Mutating a minibinder against YgiN

The target is the bacterial quinol monooxygenase YgiN.

Target sequence: MIKVIAKSFPKEGKVENILELSKELVKETLKENGCIKYEMYQDIKDPNVLIMIEEWETIEDLNSHMASEHFKRIVPKIGEYREKDSEISVCKKLI

Starting binder sequence: MSEAQKKAREIAEEIMKESPDASLSEFRELMRSRIQVELPDVDEEIKAELLKDHVENYGTDEDLKKALQ

The predicted pose of the binder on its target:
């Protein structure tokens, strides 16, 4: 089981633009084999911090996700609305 | 060539084959996503340099893109 935590930093006033694109990304991603969890959260104290929480059965499933049509189409569009590069942590479960 | 350099080259080639019409910004986003996931144990400064190098050469690799099609 692979856990991914991706923190994104939208440009001023662009949170909703990312959310709209993310709705389709989440919908298609949840159909993928090996996708256990794919959910977006907003930091309670800082509304300009968005966090995607992902769980994948295998690293191969995560690699397939990044090669998917919906990833390659949508993720670059989301990137246009970021102030800076996202912070991505790829984790194995310890406890 | 280091293992990180070899892997980054493989990633760039795969992106160019799978997304031959990607703009520079689209290539950068796809490349960075792959680097961050597939090279998690590589130092962040090294990953940033690898990304920069491949992004800077993306437009000049047109012949490589054609060969991978």
């Amino acid at each position: 089981m692979i856990k991914v935590i991706a923190k994104s930093f939208p440009k001023e006033g662009k949170v909703e633009n990312i959310l709209e694109l993310s709705k389709e990304l989440v919908k298609e991603t949840l159909k993928e084999n090996g996708c256990i969890k794919y959910e977006m959260y907003q930091d309670i104290k800082d509304p300009n911090v968005l966090i995607m929480i992902e769980e994948w059965e295998t690293i191969e499933d995560l690699n397939s996700h990044m090669a998917s049509e919906h990833f390659k189409r949508i993720v670059p569009k989301i990137g246009e609305y970021r102030e800076k590069d996202s912070e991505i942590s790829v984790c194995k479960k310890l406890i | 060539m280091s293992e990180a350099q070899k892997k980054a080259r493989e990633i760039a080639e795969e992106i160019m084959k799978e997304s031959p019409d990607a703009s520079l910004s689209e290539f950068r986003e796809l490349m960075r996503s792959r680097i961050q996931v597939e090279l998690p144990d590589v130092d962040e400064e090294i990953k940033a340099e690898l990304l920069k190098d491949h992004v800077e050469n993306y437009g000049t690799d047109e012949d490589l893109k054609k060969a991978l099609q």

All structures and effects on binding described here are computed, and none has been tested experimentally.

The predicted interaction between the target and the R28E+V37A variant suffers badly compared with the reference, the best design so far and for now the starting binder. Both mutations sit in the binder's second helix, where Arg28 forms a salt bridge with target Asp85 and Val37 rests on target Leu62, Met66 and Val90. The variant cannot be placed reliably. Glutamate might repel Asp85 and alanine might underfill the greasy patch, but their effects cannot be separated.

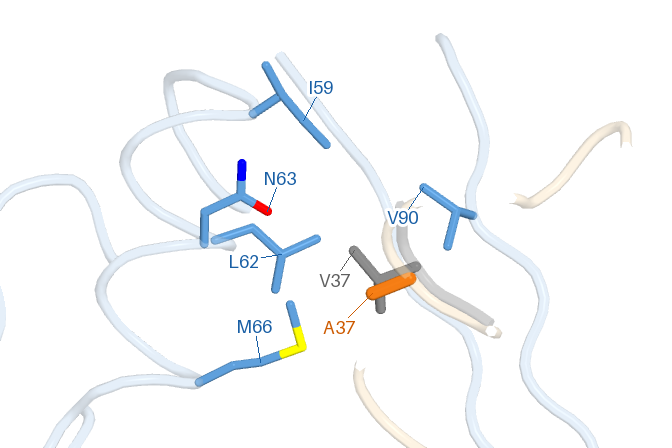
V37A laid onto the reference pose near target Leu62, Met66 and Val90, with the old side chain gray, the new one orange and target residues blue. Throughout, dashed lines are the polar contacts of just the one model drawn; the discussion ignores those that don't recur across predictions.

A change is made to the binder: L30Y+R34L. The predicted outcome for binding is a steep decline. In the reference, Leu30 nestles against target Phe71, Lys72 and Pro76, and Arg34 lies on target Met66. Again no trustworthy pose emerges. Tyrosine may fit poorly, or leucine may be an inadequate substitute for the long, charged arginine.

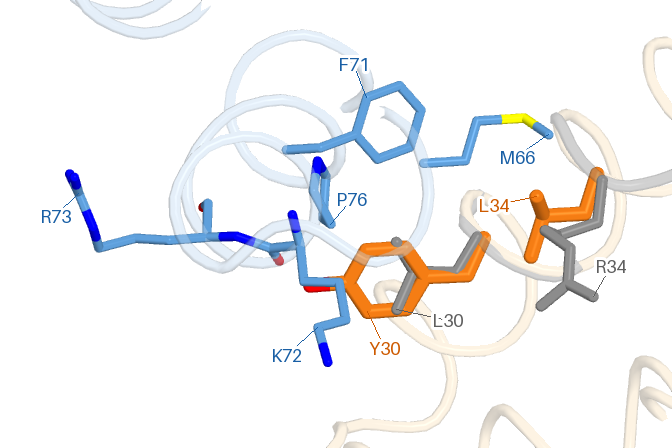
L30Y and R34L laid onto the reference pose near target Met66, Phe71, Lys72 and Pro76.

So, the L30F variant versus the reference: the variant is predicted to bind tighter. Phe30 keeps target Lys72 and Pro76 but leaves Phe71. The binder also loses the links from Glu18 to target Lys72, Ser25 to target Glu80 and Val37 to target Val90, so the contacts do not explain the gain. L30F is carried forward.

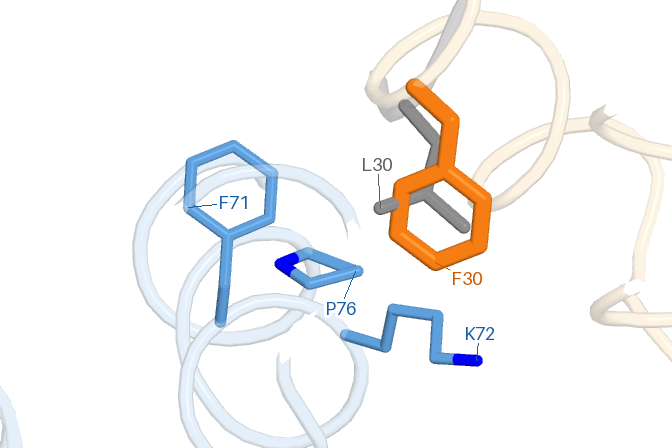
L30F beside target Phe71, Lys72 and Pro76.

The modeled interaction between the target and the R32Y+S33W+D43P variant benefits. On the second helix, Ser33 reaches only target Phe71, whereas Trp33 spreads across Val4, Ala6, Met66, Phe71 and Ile88. Tyr32 gives up arginine's salt bridge with target Asp85, but still lies against that residue, keeps the hydrogen bond to the Ser86 backbone and adds Ile88. Loop residue 43 has no lasting target contact before or after. Burying more hydrophobic surface is a plausible explanation, though no mutation is tested alone. All three enter the reference.

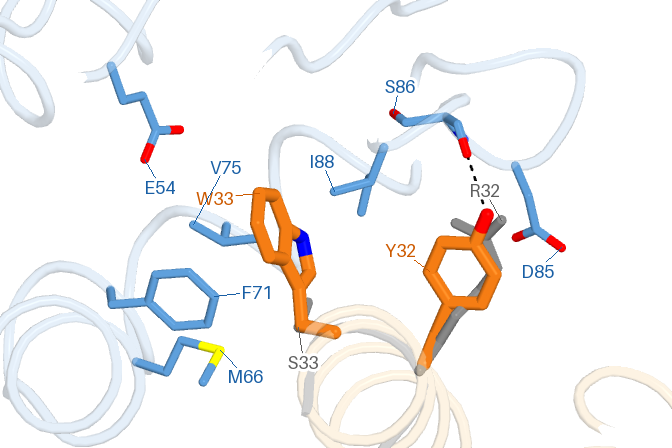
S33W and R32Y among target Met66, Phe71, Asp85, Ser86 and Ile88.

The binder next receives R28L+Y32F+R34Q. The expected outcome for binding is a large decline, with no dependable pose. Leucine cannot form Arg28's salt bridge with target Asp85, phenylalanine lacks Tyr32's hydroxyl, and glutamine shortens the side chain lying on target Met66. Any of these could matter, as could the removal of two positive charges.

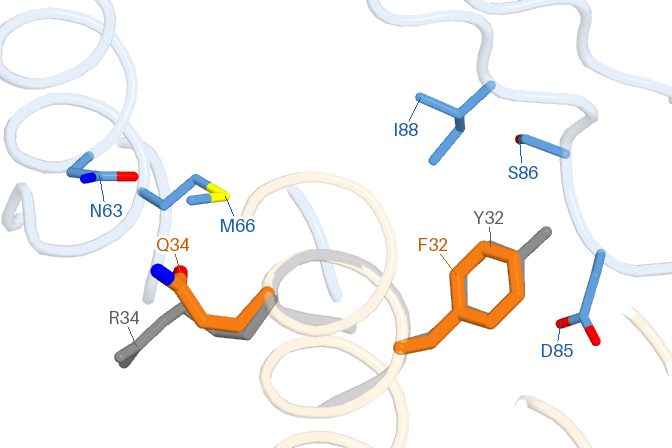
Y32F and R34Q laid onto the reference pose near target Met66, Asp85, Ser86 and Ile88.

So, E26V+F30Y versus the reference: the variant is predicted to bind far more weakly. Val26 touches target Pro76 just as glutamate does. Tyr30 keeps target Lys72 but trades Pro76 for Met66, hydrogen bonding to its backbone, and binder Glu18 regains its salt bridge with Lys72. Burying a hydroxyl may cost more than these links repay, and valine is a poor helix former, so either mutation could be responsible.

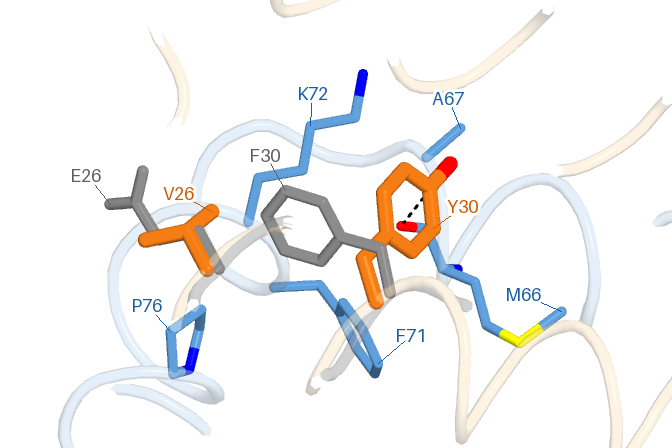
F30Y and E26V near target Met66, Lys72 and Pro76.

The computed interaction between the target and the E26K+Q36N variant suffers heavily. Lys26 still meets target Pro76 and Asn36 still meets target Ile88, while binder Trp33 loses target Ala6. That small shift hardly accounts for the drop. The charge reversal, or asparagine's shorter reach and weaker preference for helices, may contribute.

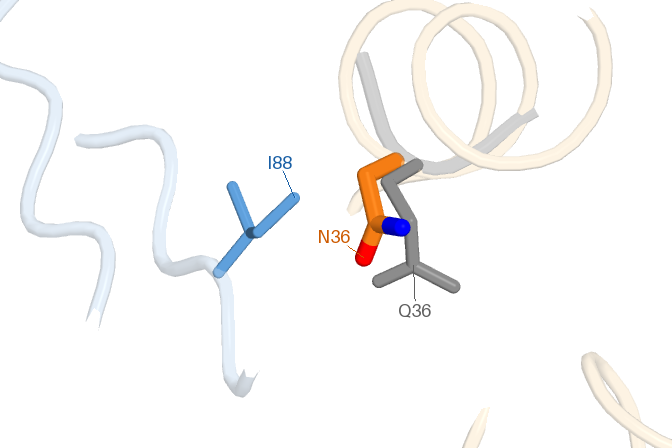
Q36N beside target Ile88.

Another change is made to the binder: R28L+Y32W+W33F. The predicted result is a sharp decline in binding. Leu28 loses the salt bridge with target Asp85, and Trp32 keeps Asp85 and the Ser86 backbone but lets go of Ile88. Phe33 holds target Phe71 and Ile88 and adds Val75, but no longer reaches Val4, Ala6 or Met66. Nearby, binder Phe30 gains target Phe71 and binder Glu29 loses target Pro76. A less completely filled hollow and the missing charge pair are both reasonable suspects.

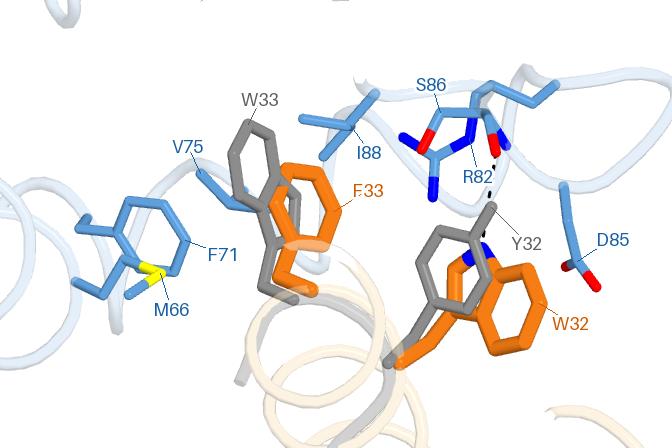
W33F and Y32W among target Met66, Phe71, Val75, Asp85, Ser86 and Ile88.

So, F30L+E38Q versus the reference: the variant is expected to bind tighter. Leucine returns to position 30 and recovers target Phe71 alongside Lys72 and Pro76. Glu38 only grazes target Asn63, but neutral Gln38, whose amide can donate a hydrogen bond, forms one with Asn63 and lies against it and Met66. Binder Glu18 and Val37 regain target Lys72 and Val90, although Trp33 loses target Val4 and Glu29 sits near the like charge of target Asp85.

Both mutations are kept. Since phenylalanine scored ahead of leucine earlier, either Gln38 outweighs the reversal or the preference at position 30 depends on its neighbors.

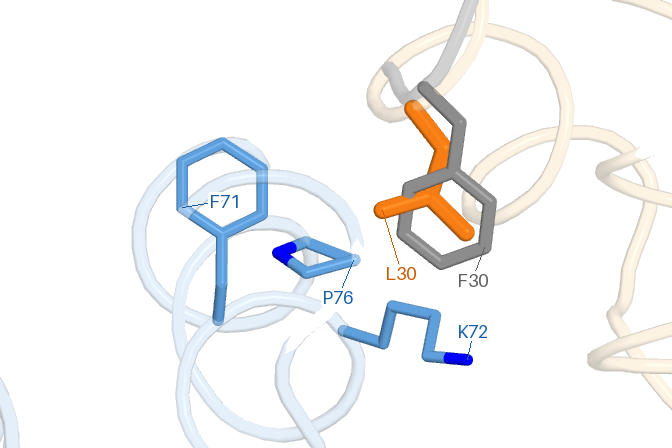
F30L beside target Phe71, Lys72 and Pro76.

The predicted interaction between the target and the E26G+W33L variant suffers greatly. Gly26 scarcely reaches target Pro76, and Leu33 retains target Phe71 and Ile88 but loses Ala6 and Met66. Binder Leu30 and Tyr32 also slip off target Lys72 and Ile88, respectively. Leucine is probably too small to replace tryptophan, and glycine may loosen the helix as well.

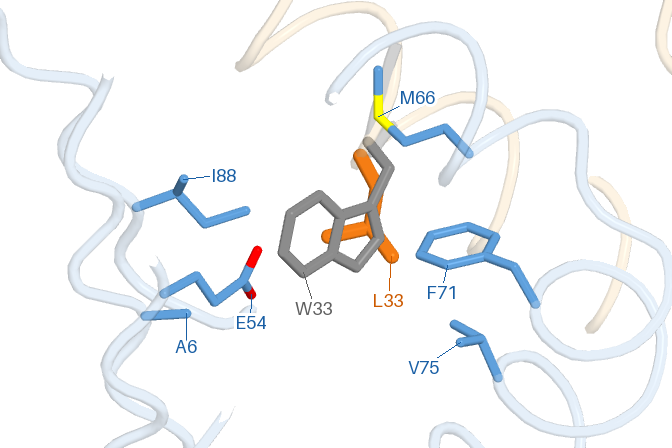
W33L among target Ala6, Met66, Phe71 and Ile88.

A single change is made to the binder: I46V. The modeled outcome for binding is essentially no change. This third-helix position makes no persistent target contact with either side chain, so trimming it plausibly leaves the interface alone. The reference keeps isoleucine.

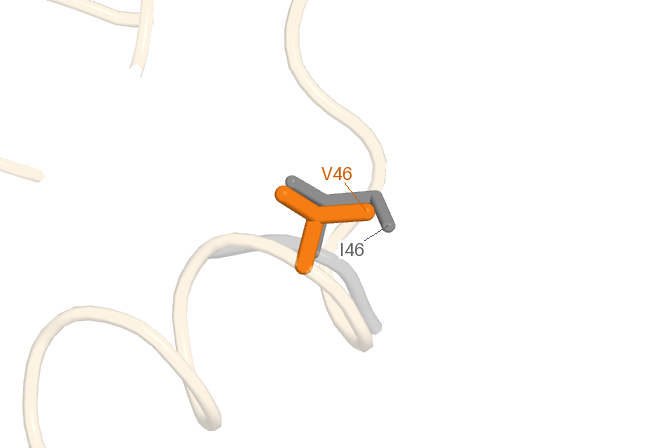
I46V, with no target residue close enough to draw.

So, P40A versus the reference: they are predicted to bind about the same. Pro40, in the loop after the second helix, has no stable target contact, while Ala40 touches target Val90. That small addition apparently counts for little, and it is not adopted.

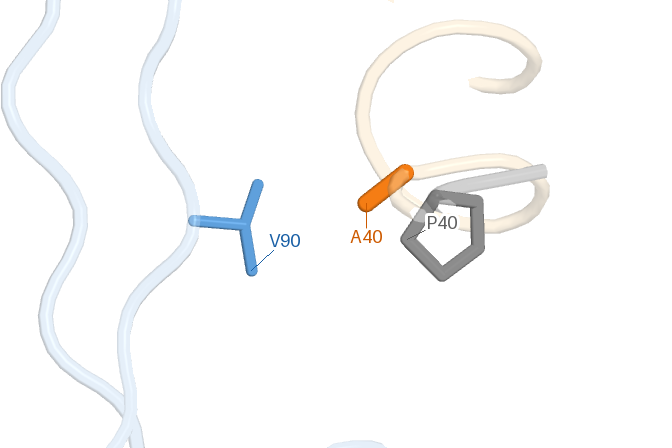
P40A beside target Val90.

The expected interaction between the target and the Y32T+W33M+Q38F variant suffers severely, and no credible pose is found. The mutations remove the rings that cover target Asp85, Ile88 and the hollow around Phe71, along with the amide that bonds to target Asn63. With so much disturbed together, the loss cannot be assigned to one position.

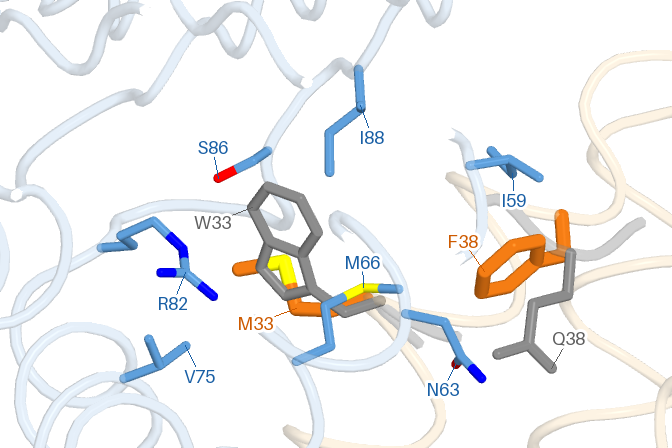
W33M and Q38F near target Asn63, Met66, Val75 and Ile88.

The next change to the binder is E26A+K66E. The predicted outcome is no real change in binding, and the reference stands. Ala26 preserves the contact with target Pro76, suggesting that glutamate's charge is dispensable there. Binder position 66, in the fourth helix, has no sustained target contact with either charge.

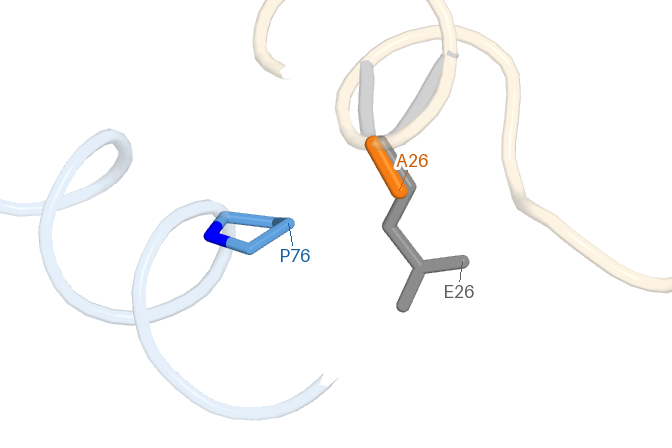
E26A beside target Pro76.

So, A4P+S19E+K65R versus the reference: computed binding is about equal, and nothing is kept. Positions 4 and 65, in the first and fourth helices, do not engage the target. In the loop after the first helix, Ser19 just brushes target Lys72, while Glu19 lies against it and forms a salt bridge. Binder Arg34 also ends up near Lys72, and that repulsion may offset the new attraction.

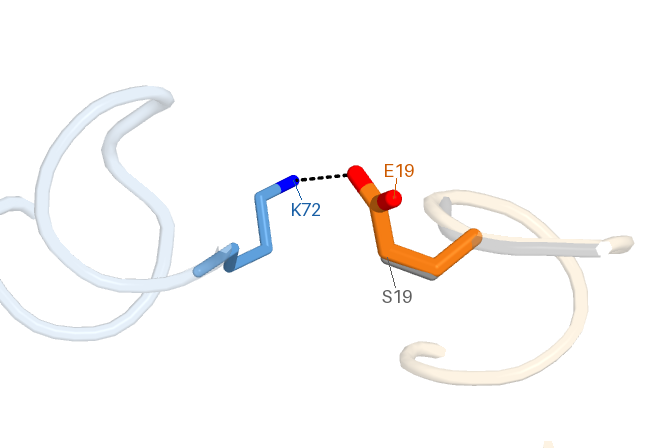
S19E beside target Lys72.

The modeled interaction between the target and the Q5E+S19E+K65R variant is largely unaffected. Position 5, in the first helix, and position 65 stay off the interface. Glu19 again pairs with target Lys72, with binder Arg34 again close to that positive charge. A surface salt bridge competes with water and may simply add little. The reference is retained.

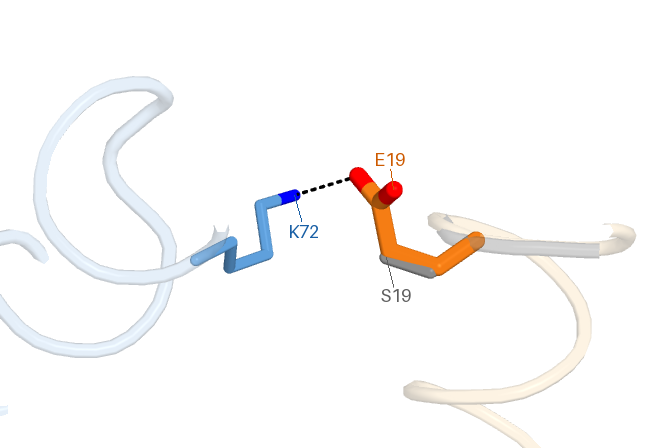
S19E next to target Lys72.

A change is made to the binder: E45A. The expected outcome for binding is no appreciable change. Neither glutamate nor alanine at this third-helix site holds a contact with the target, which fits the neutral result. Glu45 stays.

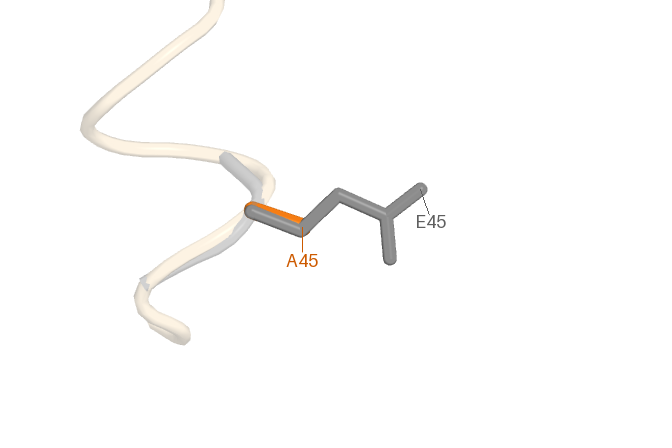
E45A, with no target residue near enough to show.

So, I11L+S19E+E26A versus the reference: they are predicted to bind about equally. Position 11, in the first helix, remains clear of the target, and Ala26 maintains the contact with target Pro76. The Glu19 salt bridge with target Lys72 returns, as does the nearby like charge of binder Arg34. These mutations are not carried forward.

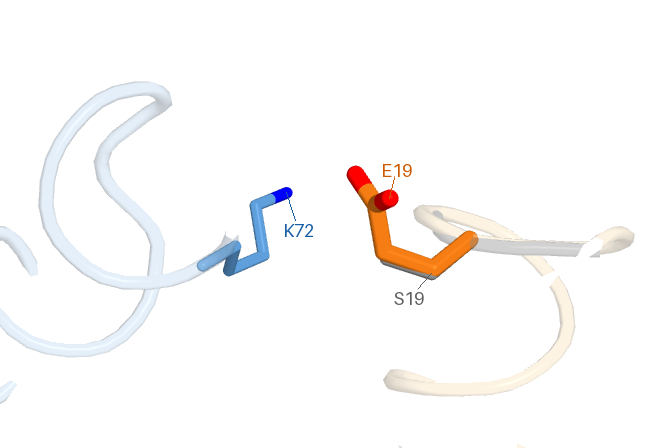
S19E alongside target Lys72.

The best design overall is the one reached with F30L+E38Q. It differs from the start by R32Y+S33W+E38Q+D43P, has a confidently modeled interface and is predicted to bind far better than the starting binder.

Final binder sequence: MSEAQKKAREIAEEIMKESPDASLSEFRELMYWRIQVQLPDVPEEIKAELLKDHVENYGTDEDLKKALQ

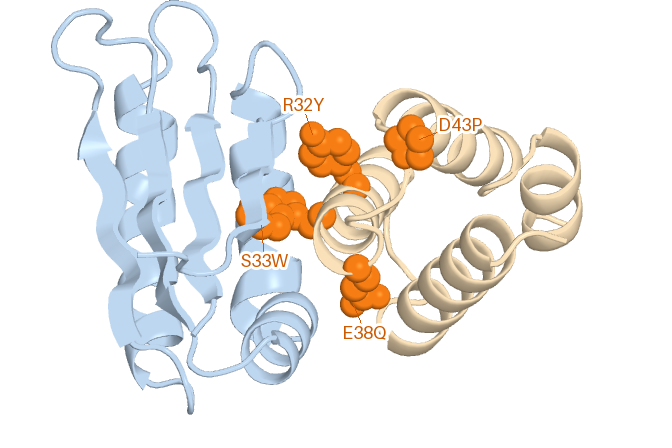
The final complex, with the target pale blue, the binder pale orange and side chains that differ from the start as orange spheres.

Against this target, the predictions favor a helix with a large hydrophobic center, here the binder's second helix. Trp33 spans target Ala6, Met66, Phe71 and Ile88, and Tyr32 lies on Asp85 and Ile88 while bonding to the Ser86 backbone. Position 30 suits leucine or phenylalanine against target Lys72 and Pro76, and Val37 covers target Leu62, Met66 and Val90.

Around that center, the favored design has polar side chains: neutral Gln38 for target Asn63, Gln36 and Arg34 lying on target Ile88 and Met66, and salt bridges from binder Arg28, Glu29 and Glu18 to target Asp85, Arg82 and Lys72, respectively. Glutamate or alanine serves at position 26.

The predictions argue against shrinking Trp33, replacing Tyr32, Arg28 or Arg34, placing tyrosine at 30, or putting glycine, valine or lysine at 26. Shortening Gln36 or Val37, or putting phenylalanine at 38, also looks risky. Each warning comes from combined mutations, so individual blame remains uncertain. An extra salt bridge to target Lys72, a small added contact with target Val90 and the tested mutations away from the interface bring no clear predicted gain on their own terms, leaving the fit of the second helix as the place where the predictions respond most.